The target was a bacterial DUF721 domain-containing protein. Its site centered on a leucine-rich helix flanked by lysines, against which lay a helical minibinder of 91 residues.

Target sequence: MNWEPLEREQKQPKKLDALLDSLLHKLSGSSPQAITTIINKWDVIVGEKLSELTRPTHIKNKKLHIQANNAAIAQEIEWREAQILEATKSHLTHEQLYALKVTIKKI

Starting binder: SLLRLLARILRQHPGDVSIMIDVAMILAEYARQTGDLRAARRAKRLLRRAPALDDMPPGELRRTYDATLREVDAVIRQLRAEAEAAAHHHQ

In silico complex, binder last:
């Protein structure tokens, strides 16, 4: 009796399409438009005082990178991480930010 | 074409490790389906350009990088074996 190999089937165009669709979905949530939106709404997201002492720079590895003027401001951002993340995500669609990454750099 | 689209995505997101890993996986699958060994080797080169593993903390991204690299290497080995077999039959 001949054995018919079923699992040998080459992965179809559907697998390649699924991988591409997943990438494109990720890009729509991490697009240059997302960082542009965050920059434009930064004063609303963190408030006027913090917005003058911080700068969102980019999204990398699902983290929003923020430059803070000094250590005290960096600590304030870290204290408010959950609130800032939630406010940031409320201005975006499909964005998968899960954390902030704060570095200190004079603005 | 797919390859042109992927190249554009990489240019628009320079240094994004998550995107580089995803593109490498897509290139590997493309290579497996088409027999294009050059695409699989391109995936390998892309992964080598990602930040050093010591700078990539343990976690899901690191595990995904490792799994993708293993898949790319497996595809390269498979396509090399298939090319050798084909050359033998065409002699």
């Amino acid at each position: 009796m001949n054995w018919e190999p079923l699992e040998r089937e080459q992965k179809q165009p559907k697998k390649l399409d699924a991988l591409l669709d997943s990438l494109l979905h990720k890009l729509s949530g991490s697009s240059p438009q997302a960082i542009t939106t965050i920059i434009n709404k930064w004063d609303v997201i963190v408030g006027e005082k913090l917005s003058e002492l911080t700068r969102p720079t980019h999204i990398k590895n699902k983290k929003l990178h923020i430059q803070a003027n000094n250590a005290a401001i960096a600590q304030e951002i870290e204290w408010r991480e959950a609130q800032i993340l939630e406010a940031t995500k409320s201005h975006l669609t499909h964005e998968q930010l899960y954390a902030l990454k704060v570095t200190i750099k004079k603005i | 074409s797919l390859l042109r689209l992927l190249a554009r995505i990489l240019r628009q997101h320079p240094g994004d490790v998550s995107i580089m890993i995803d593109v490498a996986m897509i290139l590997a699958e493309y290579a497996r389906q088409t027999g294009d060994l050059r695409a699989a080797r391109r995936a390998k080169r892309l992964l080598r350009r990602a930040p050093a593993l010591d700078d990539m903390p343990p976690g899901e991204l690191r595990r995904t990088y490792d799994a993708t690299l293993r898949e790319v290497d497996a595809v390269i080995r498979q396509l090399r074996a298939e090319a050798e077999a084909a050359a033998h039959h065409h002699q």

At the outset, binder L2, I9, I19, M25 and I26 covered the stripe formed by target L16, L19, L20, L23 and L27. Along its edge, binder D22 and E29 formed salt bridges with target K26 and K15, respectively. Every structure and effect on binding described here was computed rather than measured. Each step mutated the best design so far, called the template, and was judged against it.

## Step 1: G15→F

The modelled interface improved with G15→F, in the loop after the binder's first helix. Glycine had made no lasting contact, whereas phenylalanine lay against target I39, R55 and T57. The binder repositioned, bringing its P14 onto target I39, D16 onto target H58, and Q12 into a backbone hydrogen bond with target T36. The ring probably supplied an anchor beyond the leucine stripe, and this design became the template.

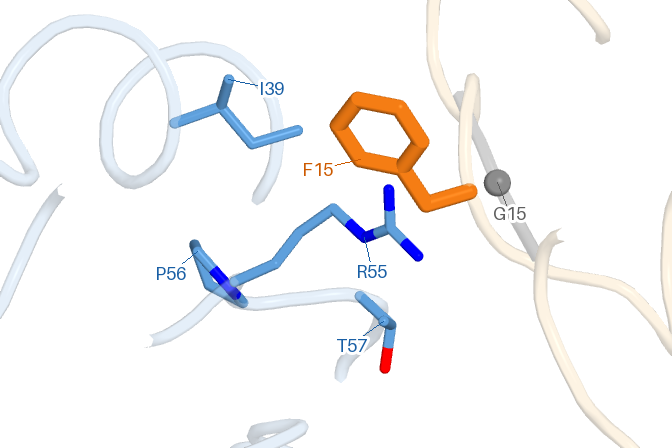
G15→F beside target I39, R55 and T57 (blue), with the old residue in gray, the new in orange, and the old binder laid onto the new pose. Dashes in these pictures mark polar contacts in a single prediction; the text follows the consensus of the predictions, so the two can differ.

## Step 2: P51→A and D55→E

Predicted affinity increased greatly with P51→A in helix 3 and D55→E in the following loop, and both were kept. Alanine lost the proline's backbone hydrogen bond to target K105, and glutamate only grazed that lysine where aspartate had formed a salt bridge. The bond from binder Q12 to target T36 also went. These losses do not explain the gain. Removing proline may have suited the helix, but neither mutation was tested alone.

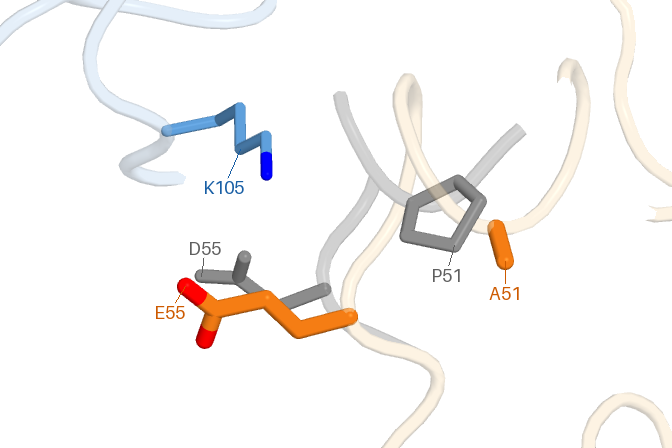
P51→A and D55→E, shown with target K105.

## Step 3: I19→F and R32→Y

Pairing I19→F with R32→Y, both in helix 2, was computed to be unfavorable, and neither was kept. F19 retained the isoleucine's contacts with target L23 and L27 and added K26. Y32 packed against target R8 and made a backbone hydrogen bond with it, where arginine had had no stable partner. Further contacts appeared elsewhere too, so the setback had no evident cause, although the larger rings may have fitted less comfortably.

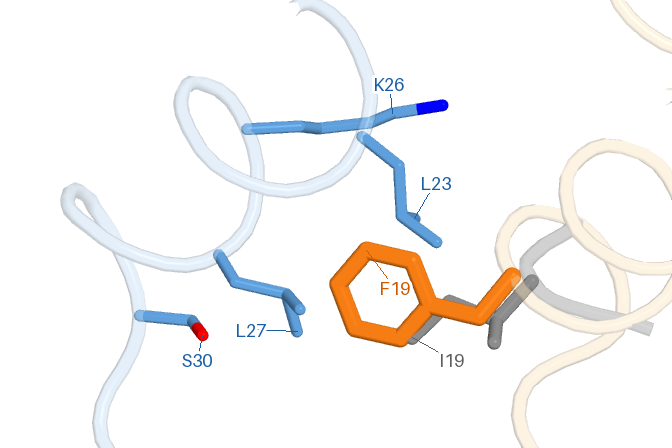
I19→F among target L23, K26, L27 and S30.

## Step 4: R32→E

R32→E left predicted affinity about where it was, and the template kept arginine. Neither side chain engaged the target consistently, which probably explains why this helix 2 position tolerated a charge reversal.

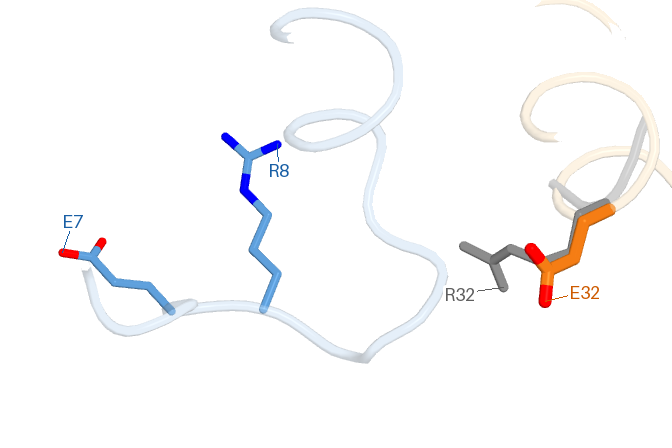
R32→E, shown with target E7 and R8.

## Step 5: H13→E and L53→I

With H13→E in the first loop and L53→I in helix 3, the modelled interface deteriorated sharply. Histidine had rested on target L27, which glutamate scarcely reached, and isoleucine lost the leucine's backbone hydrogen bond to target Q67. As the binder moved, P14 and F15 left target I39, and F15 also left target R55. A charge beside leucine or a β-branched residue in a helix could each have been costly. Both mutations were discarded.

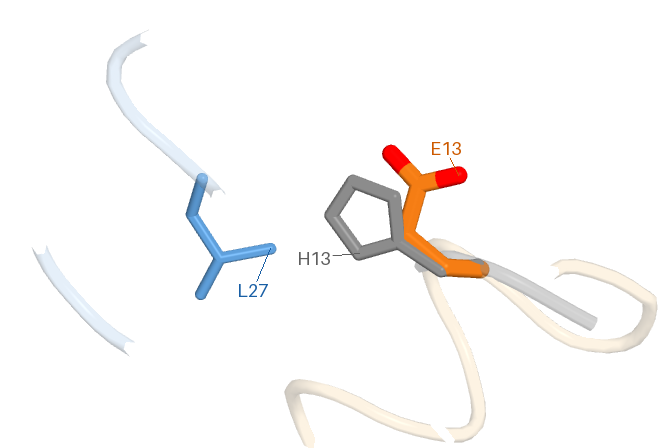
H13→E near target L27, with the old binder superposed on the new pose.

## Step 6: H89→M

H89→M, near the end of helix 4, was computed to be neutral and was not retained. Neither residue made a persistent contact, so the added hydrophobic surface apparently had nothing to cover.

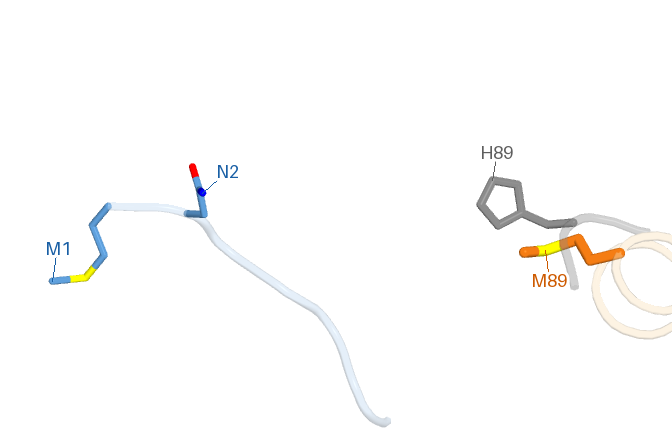
H89→M, shown with target M1 and N2.

## Step 7: Q12→K

Predicted affinity decreased steeply with Q12→K at the end of helix 1, so glutamine stayed. It had lain against target P32, while lysine found no stable partner. The binder shifted, and its P14, F15 and D16 lost their respective contacts with target I39, R55 and H58. This single mutation thus seemed to unseat the neighboring loop, perhaps because a long, charged side chain suited the spot poorly.

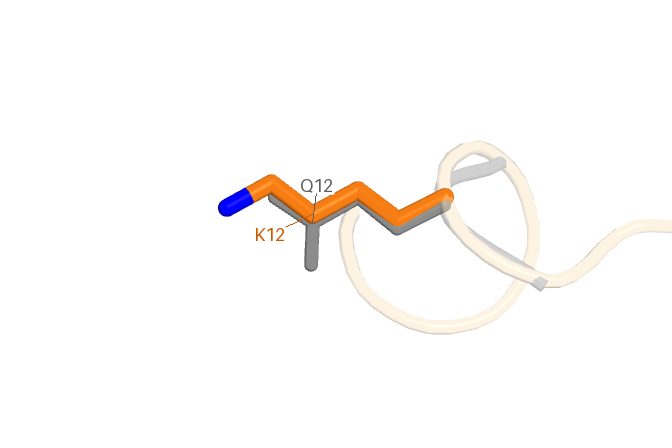
Q12→K, with the old binder laid onto the new pose and no target residue near enough to draw.

## Step 8: I9→Y

The modelled interface was essentially no better or worse after I9→Y in helix 1. Isoleucine had contacted target L27, and tyrosine extended across L23 and L24 as well. The cost of placing a hydroxyl near leucines may have offset the wider coverage. The template kept I9.

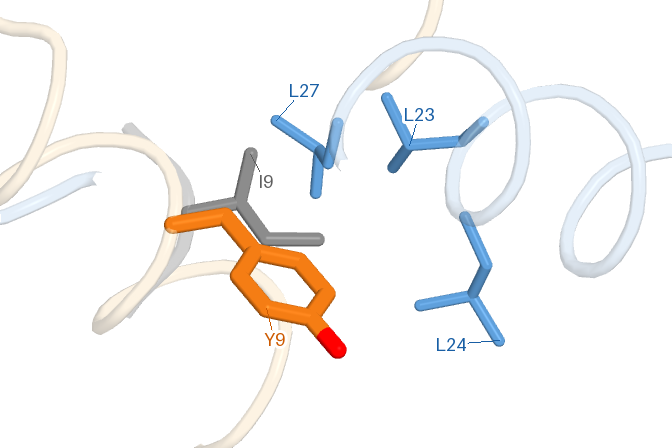
I9→Y against target L23, L24 and L27.

## Step 9: E29→N and Y30→F

Together, E29→N and Y30→F in helix 2 were computed to be favorable, giving a new template. Glutamate had contacted target K15, L16 and L19 and formed a salt bridge with the lysine, whereas asparagine kept only L19. Either ring at position 30 merely brushed target L16. Shedding a charge and a hydroxyl beside the leucines may have outweighed the lost salt bridge, but the two contributions could not be separated.

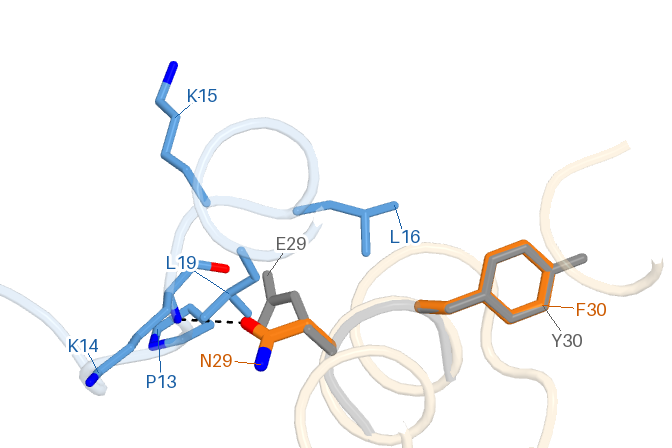
E29→N and Y30→F near target K15, L16 and L19.

## Step 10: F15→G and N29→E

Two reversions, F15→G and N29→E, caused a large decrease in predicted affinity and were dropped. Glycine gave up the ring's contacts with target I39, R55 and T57. In the altered pose, binder P14 left target I39, D16 left target H58, and A52 lost the backbone hydrogen bond it had been making to target K105. Glutamate recovered its packing and its salt bridge to target K15, to no net benefit. Step 1 suggests that losing the ring accounted for at least part of the damage.

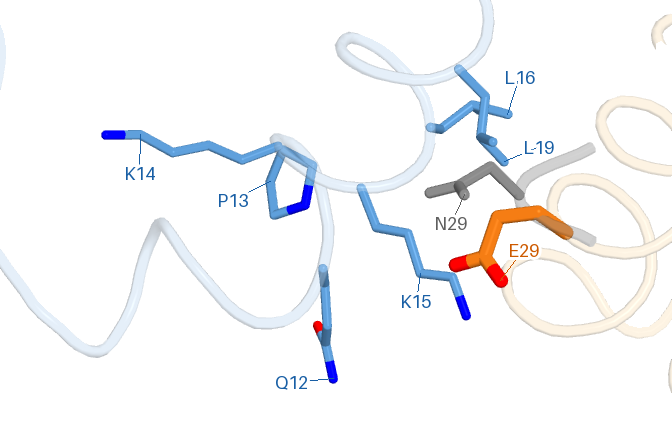
N29→E beside target K15, L16 and L19.

## Step 11: D16→Y and F30→V

The modelled interface deteriorated when D16→Y in the first loop was combined with F30→V in helix 2, so the template stood. Tyrosine preserved the aspartate's contact with target H58 and added K26, while valine sat against target L16 more fully than phenylalanine had. The contacts offer no clear explanation, though an acid may have been better suited to the neighborhood of target K26.

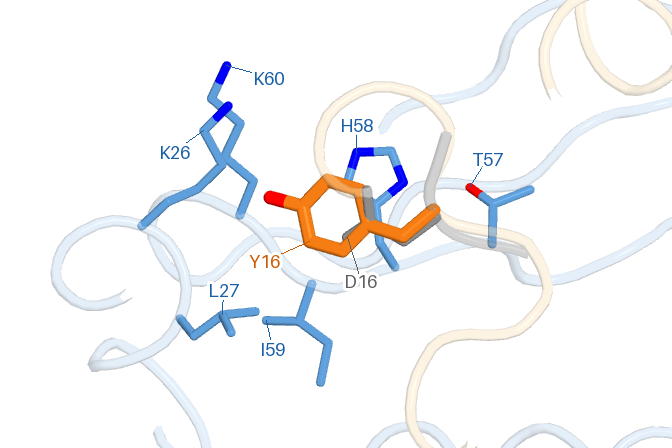
D16→Y with surrounding target residues, including K26 and H58.

## Step 12: P14→E and I19→V

P14→E in the first loop, made with I19→V in helix 2, was computed to be strongly unfavorable, and both were rejected. Glutamate lost the proline's contact with target I39, and the shorter valine hardly reached target L23 and L27, where isoleucine had packed. The binder moved and its F15 came away from target I39, R55 and T57. Both hydrophobic patches were disturbed, so either mutation could have been responsible.

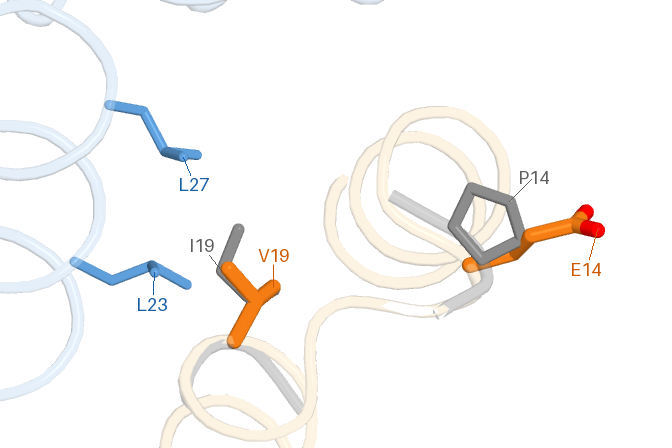
P14→E and I19→V with target L23 and L27, the old binder overlaid on the new pose.

## Step 13: P14→F

On its own, P14→F made the modelled interface deteriorate severely, and proline stayed. Although hydrophobic, phenylalanine did not take over the contact with target I39, and binder F15 lost that contact too. Farther away, binder L53 lost its backbone hydrogen bond to target Q67, and E55 lost the salt bridge it made to target K105 in this template. Proline's compact shape and restricted backbone probably helped present the loop to the target.

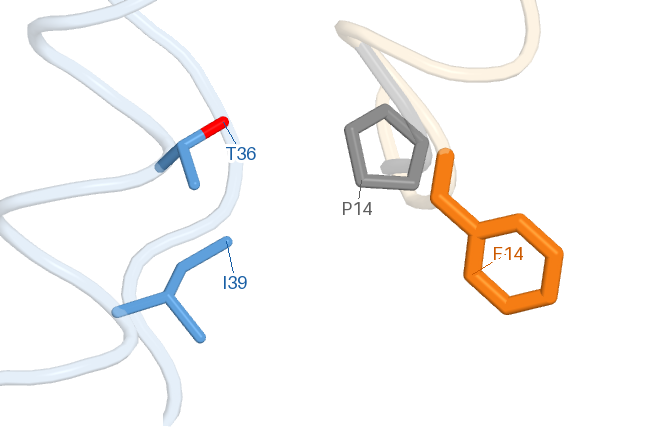
P14→F, shown with target T36 and I39.

## Step 14: N29→W

Predicted affinity decreased with N29→W in helix 2, which was not carried forward. The indole lay on target L16 instead of L19, the asparagine's partner, and binder D22 gained packing against target K26. A bulky residue here traded one leucine for another, suggesting that a small side chain fitted this edge better.

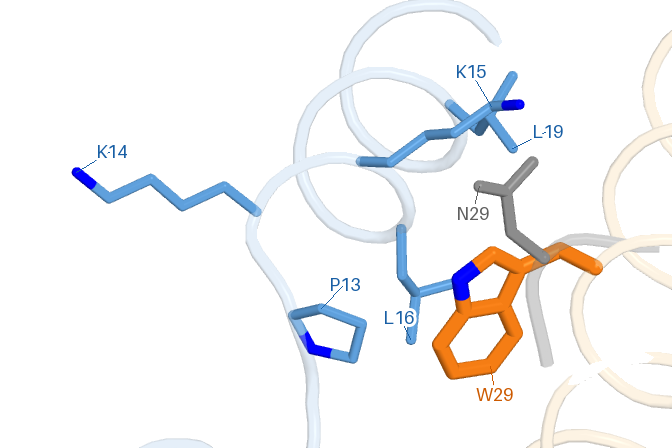
N29→W near target K15, L16 and L19.

## Step 15: A52→L

A52→L in helix 3 made no appreciable difference to predicted affinity, so alanine remained. Both residues formed the backbone hydrogen bond to target K105, and leucine added no packing, consistent with a contact that depended little on the side chain.

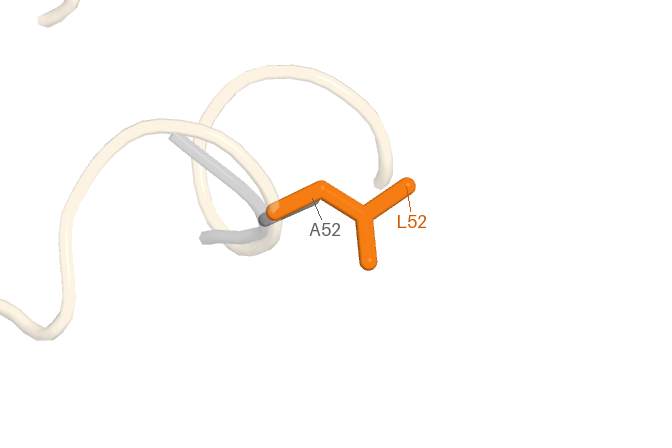
A52→L, with no target residue close enough to be drawn.

## Step 16: Q12→E and F15→G

Combining Q12→E in helix 1 with F15→G in the adjoining loop was computed to be highly unfavorable, and the template was unchanged. Glutamine had by now only skimmed target P32, I35 and T36, and glutamate made no lasting contact. Glycine again surrendered target I39, R55 and T57, and the binder shifted, losing the contacts of its P14, D16 and A52. The resemblance to step 10 pointed to the missing ring, although a cost from E12 could not be excluded.

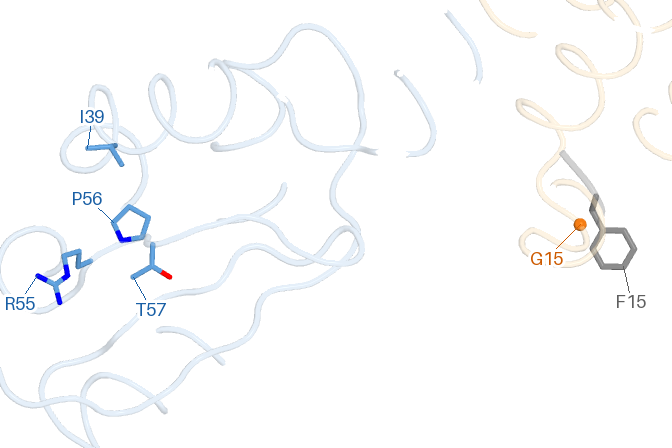
F15→G beside target I39, R55, P56 and T57.

## The resulting design and the target's preferences

The best design was the template from step 9, carrying G15→F, E29→N, Y30→F, P51→A and D55→E. Its predicted affinity was far above that of the starting binder, and its interface was modelled with confidence.

Final binder: SLLRLLARILRQHPFDVSIMIDVAMILANFARQTGDLRAARRAKRLLRRAAALDEMPPGELRRTYDATLREVDAVIRQLRAEAEAAAHHHQ

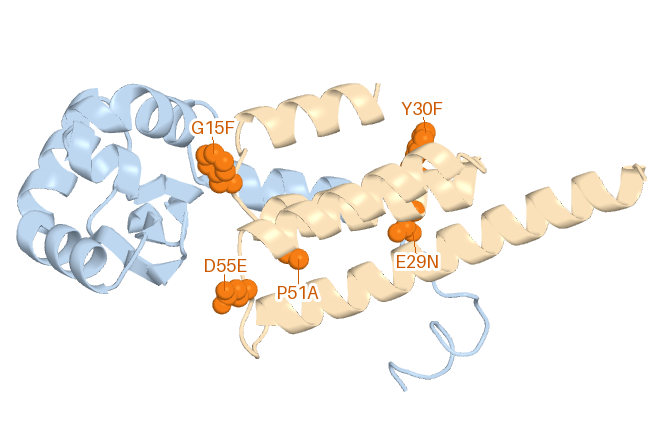
The whole final complex, with the target pale blue, the binder pale orange, and side chains that differ from the start as orange spheres.

The predictions favored a binder that covered the target's leucine stripe with aliphatic side chains at positions 2, 9, 19, 25 and 26, with H13 against target L27 and with S18 and D22 as polar partners for target K26. They also favored a loop reaching the patch around target I39, R55, T57 and H58. Here the clearest evidence supported proline at binder position 14 and phenylalanine at 15, with aspartate retained at 16.

At the margins, the preferred design had a small, neutral residue at 29 together with F30, and A51 together with E55. Binder residues 52 and 53 made backbone hydrogen bonds to target K105 and Q67, and E55 paired with that lysine.

Extra bulk at binder positions 9 and 52 brought no predicted gain, and tryptophan at 29 was a liability. Above all, the predictions argued against disturbing binder residues 12 to 15, since every large setback included a mutation that put a charge there, replaced the proline or removed the phenylalanine.